Mutations in a minibinder designed against RibD

The target was the riboflavin biosynthesis protein RibD from Actinomycetes, possibly a single domain of it.

Target sequence: MCEEERAMNRRTGGVVCDITVSADGYSAGLHQSEERPFGDDGGDGSGDKLHAWMFDTPDENRAEVDRLTAAGAFIMGRNMFGPVRGEWDRRWNGWWGDDPPFHGPVFVLTHHAREPQPMDGGTTYHFVTDGITSALSHARAAAGDGDVSVLGGATTINQYLAAGLVDELRLHIVPLTLGAGTRLFEGVPPLELEQVTSRPASLVTHVTYRVLS

Starting binder sequence: DEDEEEDEIFEIAQEFRKELRKIAKKEFKKARKARKNGGSPKEVRKEFRKEVRKLFKKLRKQFEGSDNDYLFDEFTRNALFPVVLFFLELLKLA

Co-folded model of the target and the binder:
Amino acid sequence: MCEEERAMNRRTGGVVCDITVSADGYSAGLHQSEERPFGDDGGDGSGDKLHAWMFDTPDENRAEVDRLTAAGAFIMGRNMFGPVRGEWDRRWNGWWGDDPPFHGPVFVLTHHAREPQPMDGGTTYHFVTDGITSALSHARAAAGDGDVSVLGGATTINQYLAAGLVDELRLHIVPLTLGAGTRLFEGVPPLELEQVTSRPASLVTHVTYRVLS
Amino acid sequence: DEDEEEDEIFEIAQEFRKELRKIAKKEFKKARKARKNGGSPKEVRKEFRKEVRKLFKKLRKQFEGSDNDYLFDEFTRNALFPVVLFFLELLKLA
Repeated sequence: MCEEERAMNRRTGGVVCDITVSADGYSAGLHQSEERPFGDDGGDGSGDKLHAWMFDTPDENRAEVDRLTAAGAFIMGRNMFGPVRGEWDRRWNGWWGDDPPFHGPVFVLTHHAREPQPMDGGTTYHFVTDGITSALSHARAAAGDGDVSVLGGATTINQYLAAGLVDELRLHIVPLTLGAGTRLFEGVPPLELEQVTSRPASLVTHVTYRVLS
Repeated sequence: DEDEEEDEIFEIAQEFRKELRKIAKKEFKKARKARKNGGSPKEVRKEFRKEVRKLFKKLRKQFEGSDNDYLFDEFTRNALFPVVLFFLELLKLA
């Protein structure tokens, strides 16, 4: 193998998504209009049962938990960043205080411009107004050889899936149904997926898919 | 009316964030102390979860008494993300 082929074989970071979903494909429950068939599964802590694999059995799932913050750059939707939409007339610098856990660049998808917000500990929030392709371009540049993680929620992940921009999809499938809510793959054309790994655990099944182009 | 709704949601979010950060700071301190002294990280993680459940119960009461009750599910979905990330930080400390 010549030197040029070896250089071409160097790992280049990918676009990765992690998302917890119910067995029937919902990443979050919605208010059930006429009935609440799941009782308190979203009522007293919205998604507490969906995330029990992290909270109740983190040691069993440590590898999957550790990967959630291991990327070189991150993308998130506006709703994941803060509680309100619209202009930035109320100062909000994220949920986490002065030292967020990302320790790297975070690109927030929004329709309203804002100057980058450096934080302690190496996190900088960037506010991208020209869509998911632009956010990814900036995130790839910032990540270098590292992965870019699309943090979600499902709406944001669905946009990246529909645009063909996701390389690896990591599903954390929990043993309950929600019946309604924010559905993973909503608006996404049929995809071909290659199963890379699957690992059953006591409260969750982890499946890693490579998204085929 | 929409401006008043967003003001109420923003105030609830600020209070939730303040309380969550207080819980996180307390439990991070306990985690560091337990690590130094060879204590159990399981008890710290269990306490964090217990305190966060109390916080979500308080949050539910705030929405039940307001014109914004219909937004509870959406708000809690968004608020759960920082809880997850604080918990991941706690795991790294212990």

Binding was never measured; all structures and outcomes described here were computed.

The first mutant changed the binder from V to D at position 83 and F to L at position 87. Its predicted affinity came out far behind that of the parent sequence, with no reliable binding pose. Both original residues had rested on target F55, and F87 also on target P58. A charge and a smaller side chain probably suited this nonpolar patch poorly.

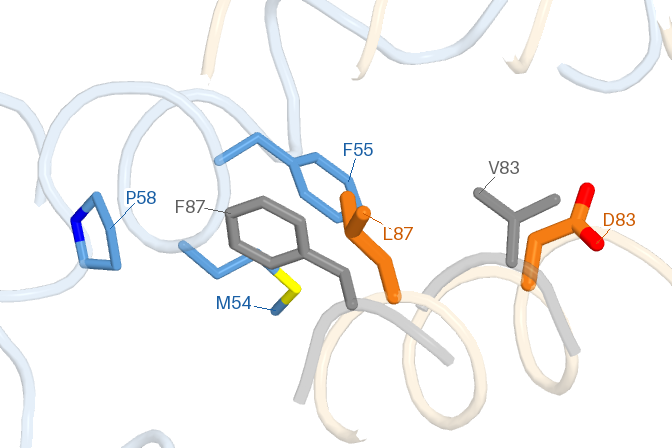
V to D at position 83 and F to L at position 87 near target M54, F55 and P58, with old side chains gray, new ones orange and target residues blue. These views use one predicted model apiece and draw its polar contacts as dashes; some don't hold up in repeat predictions, and the text doesn't count them.

Relative to the parent sequence, R to Y at position 21 with L to Y at position 91 weakened the predicted interaction. Position 21 traded a hydrogen bond to the target G94 backbone for packing on target G97. Binder Y91 hydrogen-bonded to target P58 and D59, but binder L80 lost contact with target H51. The new bonds did not yield a net gain.

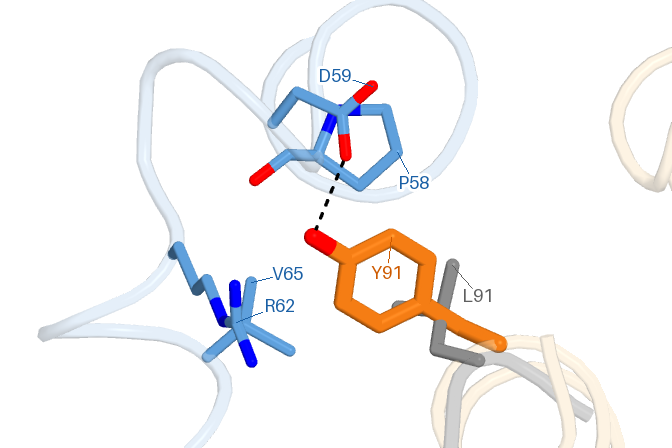
L to Y at position 91, with target P58, D59, R62 and V65.

Mutating K to Q at position 57, L to R at position 80 and V to A at position 83 left a much weaker predicted binder that could not be placed with confidence. Binder K57 had no stable contact, whereas L80 and V83 had lain against target H51 and F55. Losing that hydrophobic packing was the likelier cause.

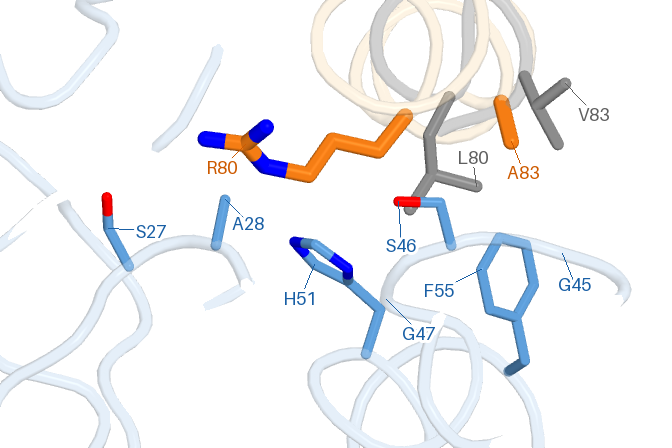
L to R at position 80 and V to A at position 83, overlaid on the parent pose near target H51 and F55.

The computed affinity of the mutant with F to E at position 10, K to R at position 57 and D to S at position 73 fell far below that of the parent sequence. Its pose was uncertain. Binder F10 had packed against target V84, R90 and W92, while the other two positions contributed little contact, so replacing the ring with a carboxylate plausibly did the most harm.

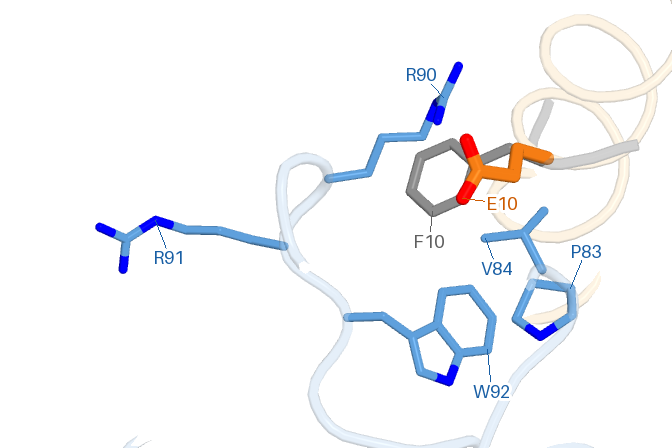
F to E at position 10, overlaid on the parent pose near target V84, R90 and W92.

Compared with the parent sequence, R to K at position 21, F to R at position 56 and P to V at position 82 made the modelled interaction weaker. Binder K21 lost the hydrogen bond to target G94, and binder R56 only grazed target D44 and D48. Binder V82 engaged target W96 but gave up proline's packing on target W95. The whole pose shifted, obscuring the individual effects.

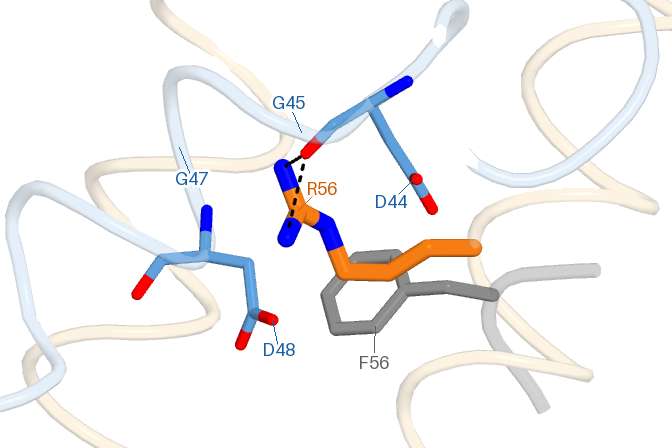
F to R at position 56, with target D44, G45, G47 and D48.

Changing E to M at position 6, D to N at position 73 and F to L at position 86 gave a weaker predicted binder. Binder M6 gained packing on target V84 and R85, and binder N73 on target Q32. Binder L86 still met target W96, though perhaps less well than an aromatic ring, and binder R21 lost its bond to target G94.

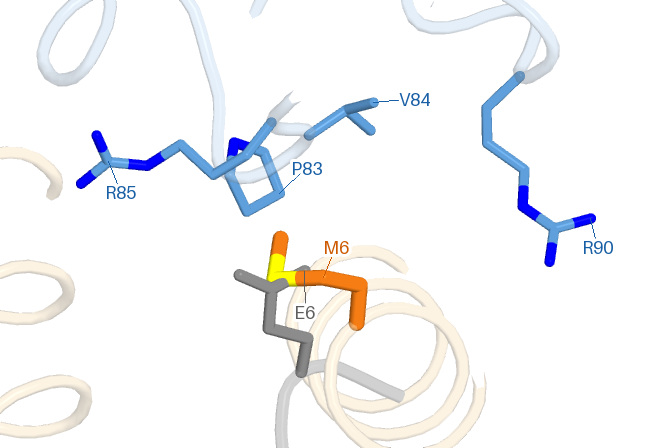
E to M at position 6, with target P83, V84, R85 and R90.

With F to Y at position 16, R to Q at position 17 and E to G at position 74, predicted affinity trailed that of the parent sequence by a wide margin. No dependable pose emerged. Binder F16 and R17 had both packed on target W95, and binder E74 had formed a salt bridge with target R85. Glycine removed that charge and may have destabilized the third helix.

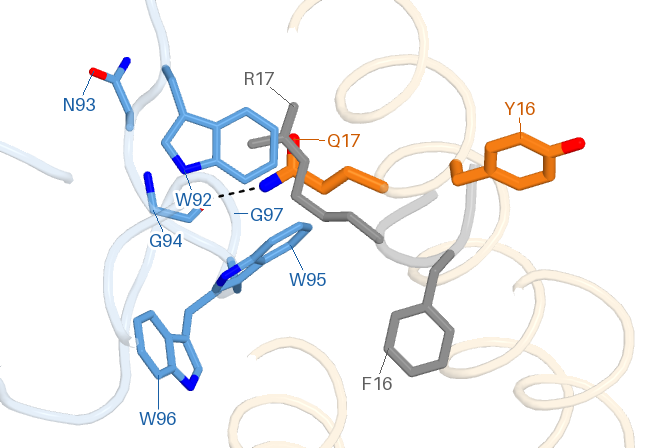
F to Y at position 16 and R to Q at position 17, with target W92, G94 and W95.

Relative to the parent sequence, R to Y at position 45 with D to E at position 69 strengthened the predicted interaction. Binder R45 had paired with target D59 but also sat near the positive target R62. Tyrosine packed on target P58 instead, and relief of the repulsion may have outweighed the lost salt bridge. Position 69 had no lasting contact before or after. This mutant became the parent sequence.

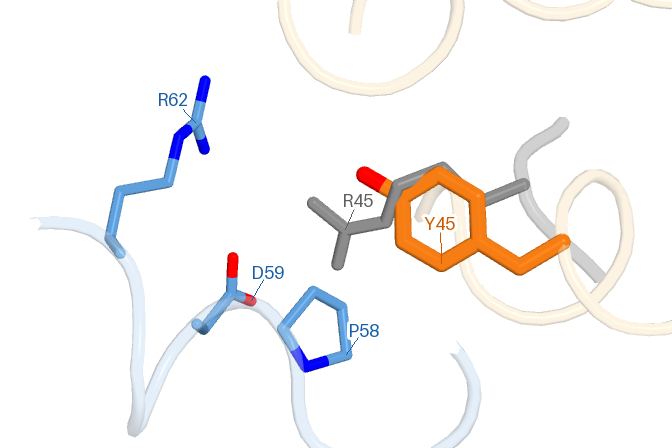
R to Y at position 45, with target P58, D59 and R62.

Mutating I to L at position 9, P to R at position 41 and N to S at position 78 left a weaker binder in the prediction. Binder S78 added hydrogen bonds to target N79 and W95, and binder R41 paired with target D59 while approaching the like-charged R62. However, position 9 lost its packing on target P83, and binder E6, D7 and F10 all lost contact with target R90, suggesting a loosened first helix. The parent sequence was retained.

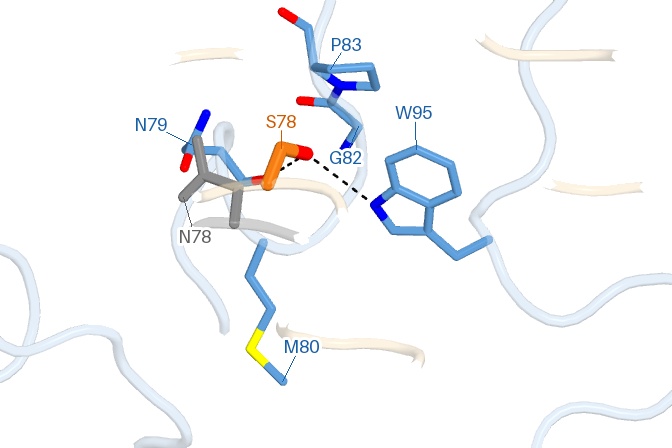
N to S at position 78, with target N79, P83 and W95.

The predicted affinity of the mutant with Q to L at position 14, R to E at position 77 and N to S at position 78 came out ahead of that of the parent sequence. Binder L14 packed on target W92, which glutamine had only brushed, while position 77 gave up packing on target A28. Binder S78 again hydrogen-bonded to target W95 and the N79 backbone, its small hydroxyl apparently fitting between them. All three mutations were carried forward, their separate contributions unresolved.

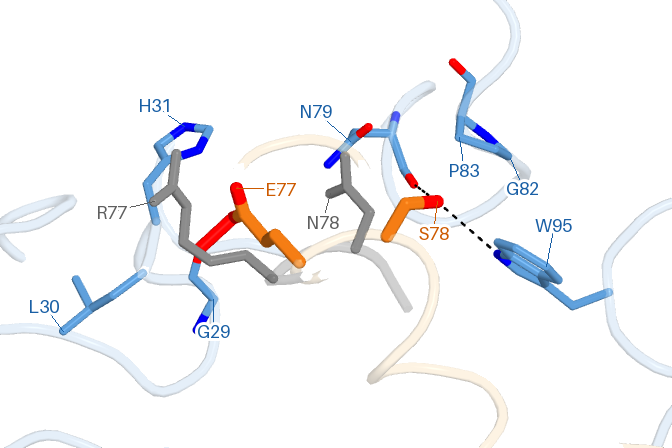
R to E at position 77 and N to S at position 78, with target H31, N79, P83 and W95.

Against the new parent sequence, L to I at position 14, F to A at position 16 and L to V at position 91 made the computed interaction much weaker. Binder I14 and V91 still reached target W92 and P58, respectively, but A16 scarcely touched target W95. Removing the ring that had covered this tryptophan was a plausible cause, although the two beta-branched residues may also have suited their helices less well.

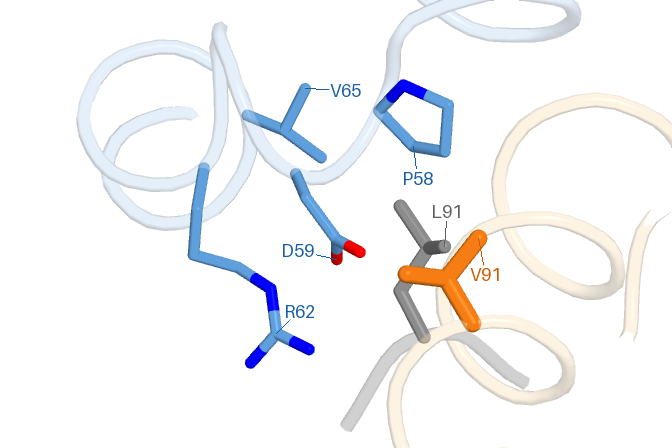
L to V at position 91, with target P58, D59, R62 and V65.

Changing P to R at position 41, V to I at position 84 and A to V at position 94 left a binder predicted to be about equally good. Binder R41 again combined attraction to target D59 with proximity to target R62, effects that may have cancelled. Binder I84 met target H51 and M54 as valine had, and position 94 stayed clear of the target. The mutations were not kept.

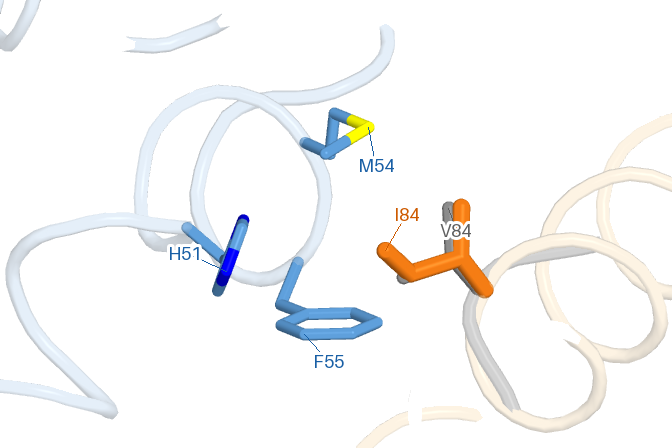
V to I at position 84, with target H51, M54 and F55.

With R to Q at position 17, F to Y at position 72 and L to F at position 85, modelled affinity exceeded that of the parent sequence. Binder F85 kept leucine's contacts with target W96, P101 and F102 and extended to target T69, M80 and L151, probably filling a largely hydrophobic pocket more completely. Binder Y72 gained packing on target H31. Binder Q17 lost a hydrogen bond to target N93 but preserved the contacts with target W92, G94 and W95, so glutamine alone was unlikely to explain the earlier setback that included it. This mutant became the parent sequence.

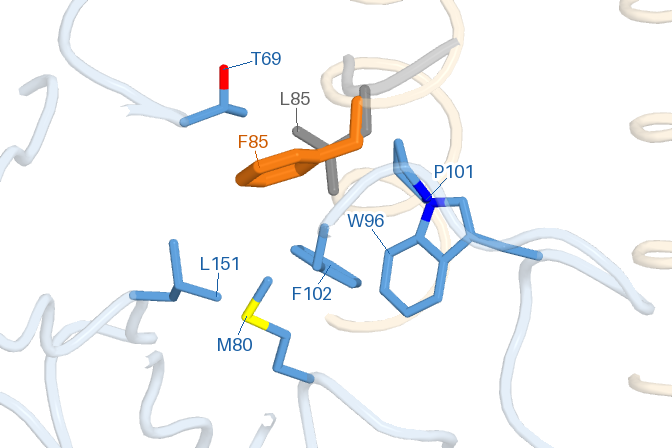
L to F at position 85, with target T69, M80, W96, P101, F102 and L151.

Relative to the parent sequence, I to L at position 9, F to Y at position 10 and R to Q at position 21 made the predicted interaction neither stronger nor weaker. Binder L9 packed on target V84, while the ring at position 10 moved from target V84 and W92 to W88 and R91. Position 21 exchanged packing on target G97 for a hydrogen bond to the target W95 backbone. These apparently even trades were not adopted.

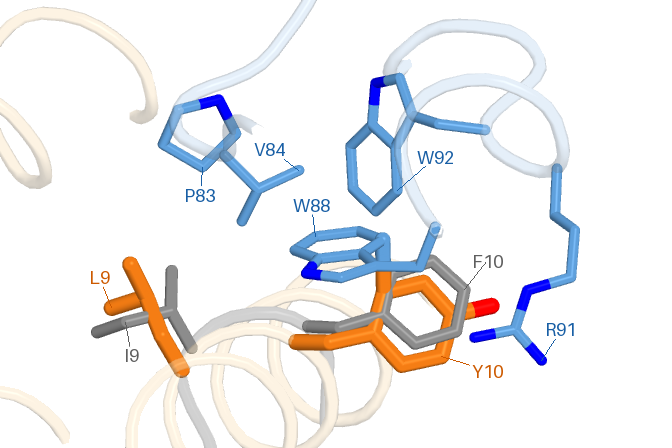
I to L at position 9 and F to Y at position 10, with target V84, W88, R91 and W92.

Mutating R to K at position 49 and V to I at position 84 left a binder of similar predicted strength. Binder K49 still packed on target F55 and paired with target D56, though it lost the salt bridge to target D48. Binder I84 again reproduced valine's contacts. The parent sequence was kept.

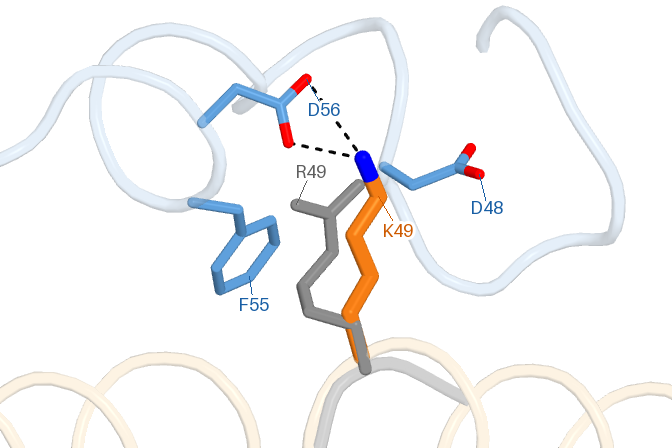
R to K at position 49, with target D48, F55 and D56.

The best design overall therefore differed from the start in having L14, Q17, Y45, E69, Y72, E77, S78 and F85. It had a confidently modelled interface and was predicted to bind far better than the starting design.

Final binder sequence: DEDEEEDEIFEIALEFQKELRKIAKKEFKKARKARKNGGSPKEVYKEFRKEVRKLFKKLRKQFEGSDNEYLYDEFTESALFPVVFFFLELLKLA

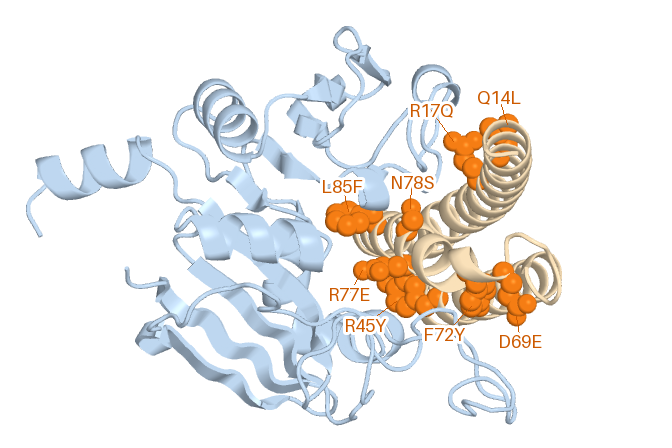
The final complex, with the target pale blue, the binder pale orange and side chains that differ from the start as orange spheres.

Although mutations were always tested in groups, the predictions favored a hydrophobic face on the binder's third helix: F85 in the pocket by target M80, W96 and F102, P82 and F86 on target W96, L80 and either V84 or I84 by target H51, V83 and F87 near target F55, and L91 on target P58. On the first helix they favored an aromatic residue at position 10, L14 on target W92 and F16 on target W95. Favored polar contacts included binder S78 with target N79 and W95, binder E74 with target R85, and a basic residue at position 49 with target D56. An uncharged ring at position 45 appeared preferable to arginine beside target R62. The changes to avoid, by these predictions, were charges at binder positions 10, 80 and 83, smaller side chains at positions 16, 83, 86, 87 and 91, and glycine at position 74.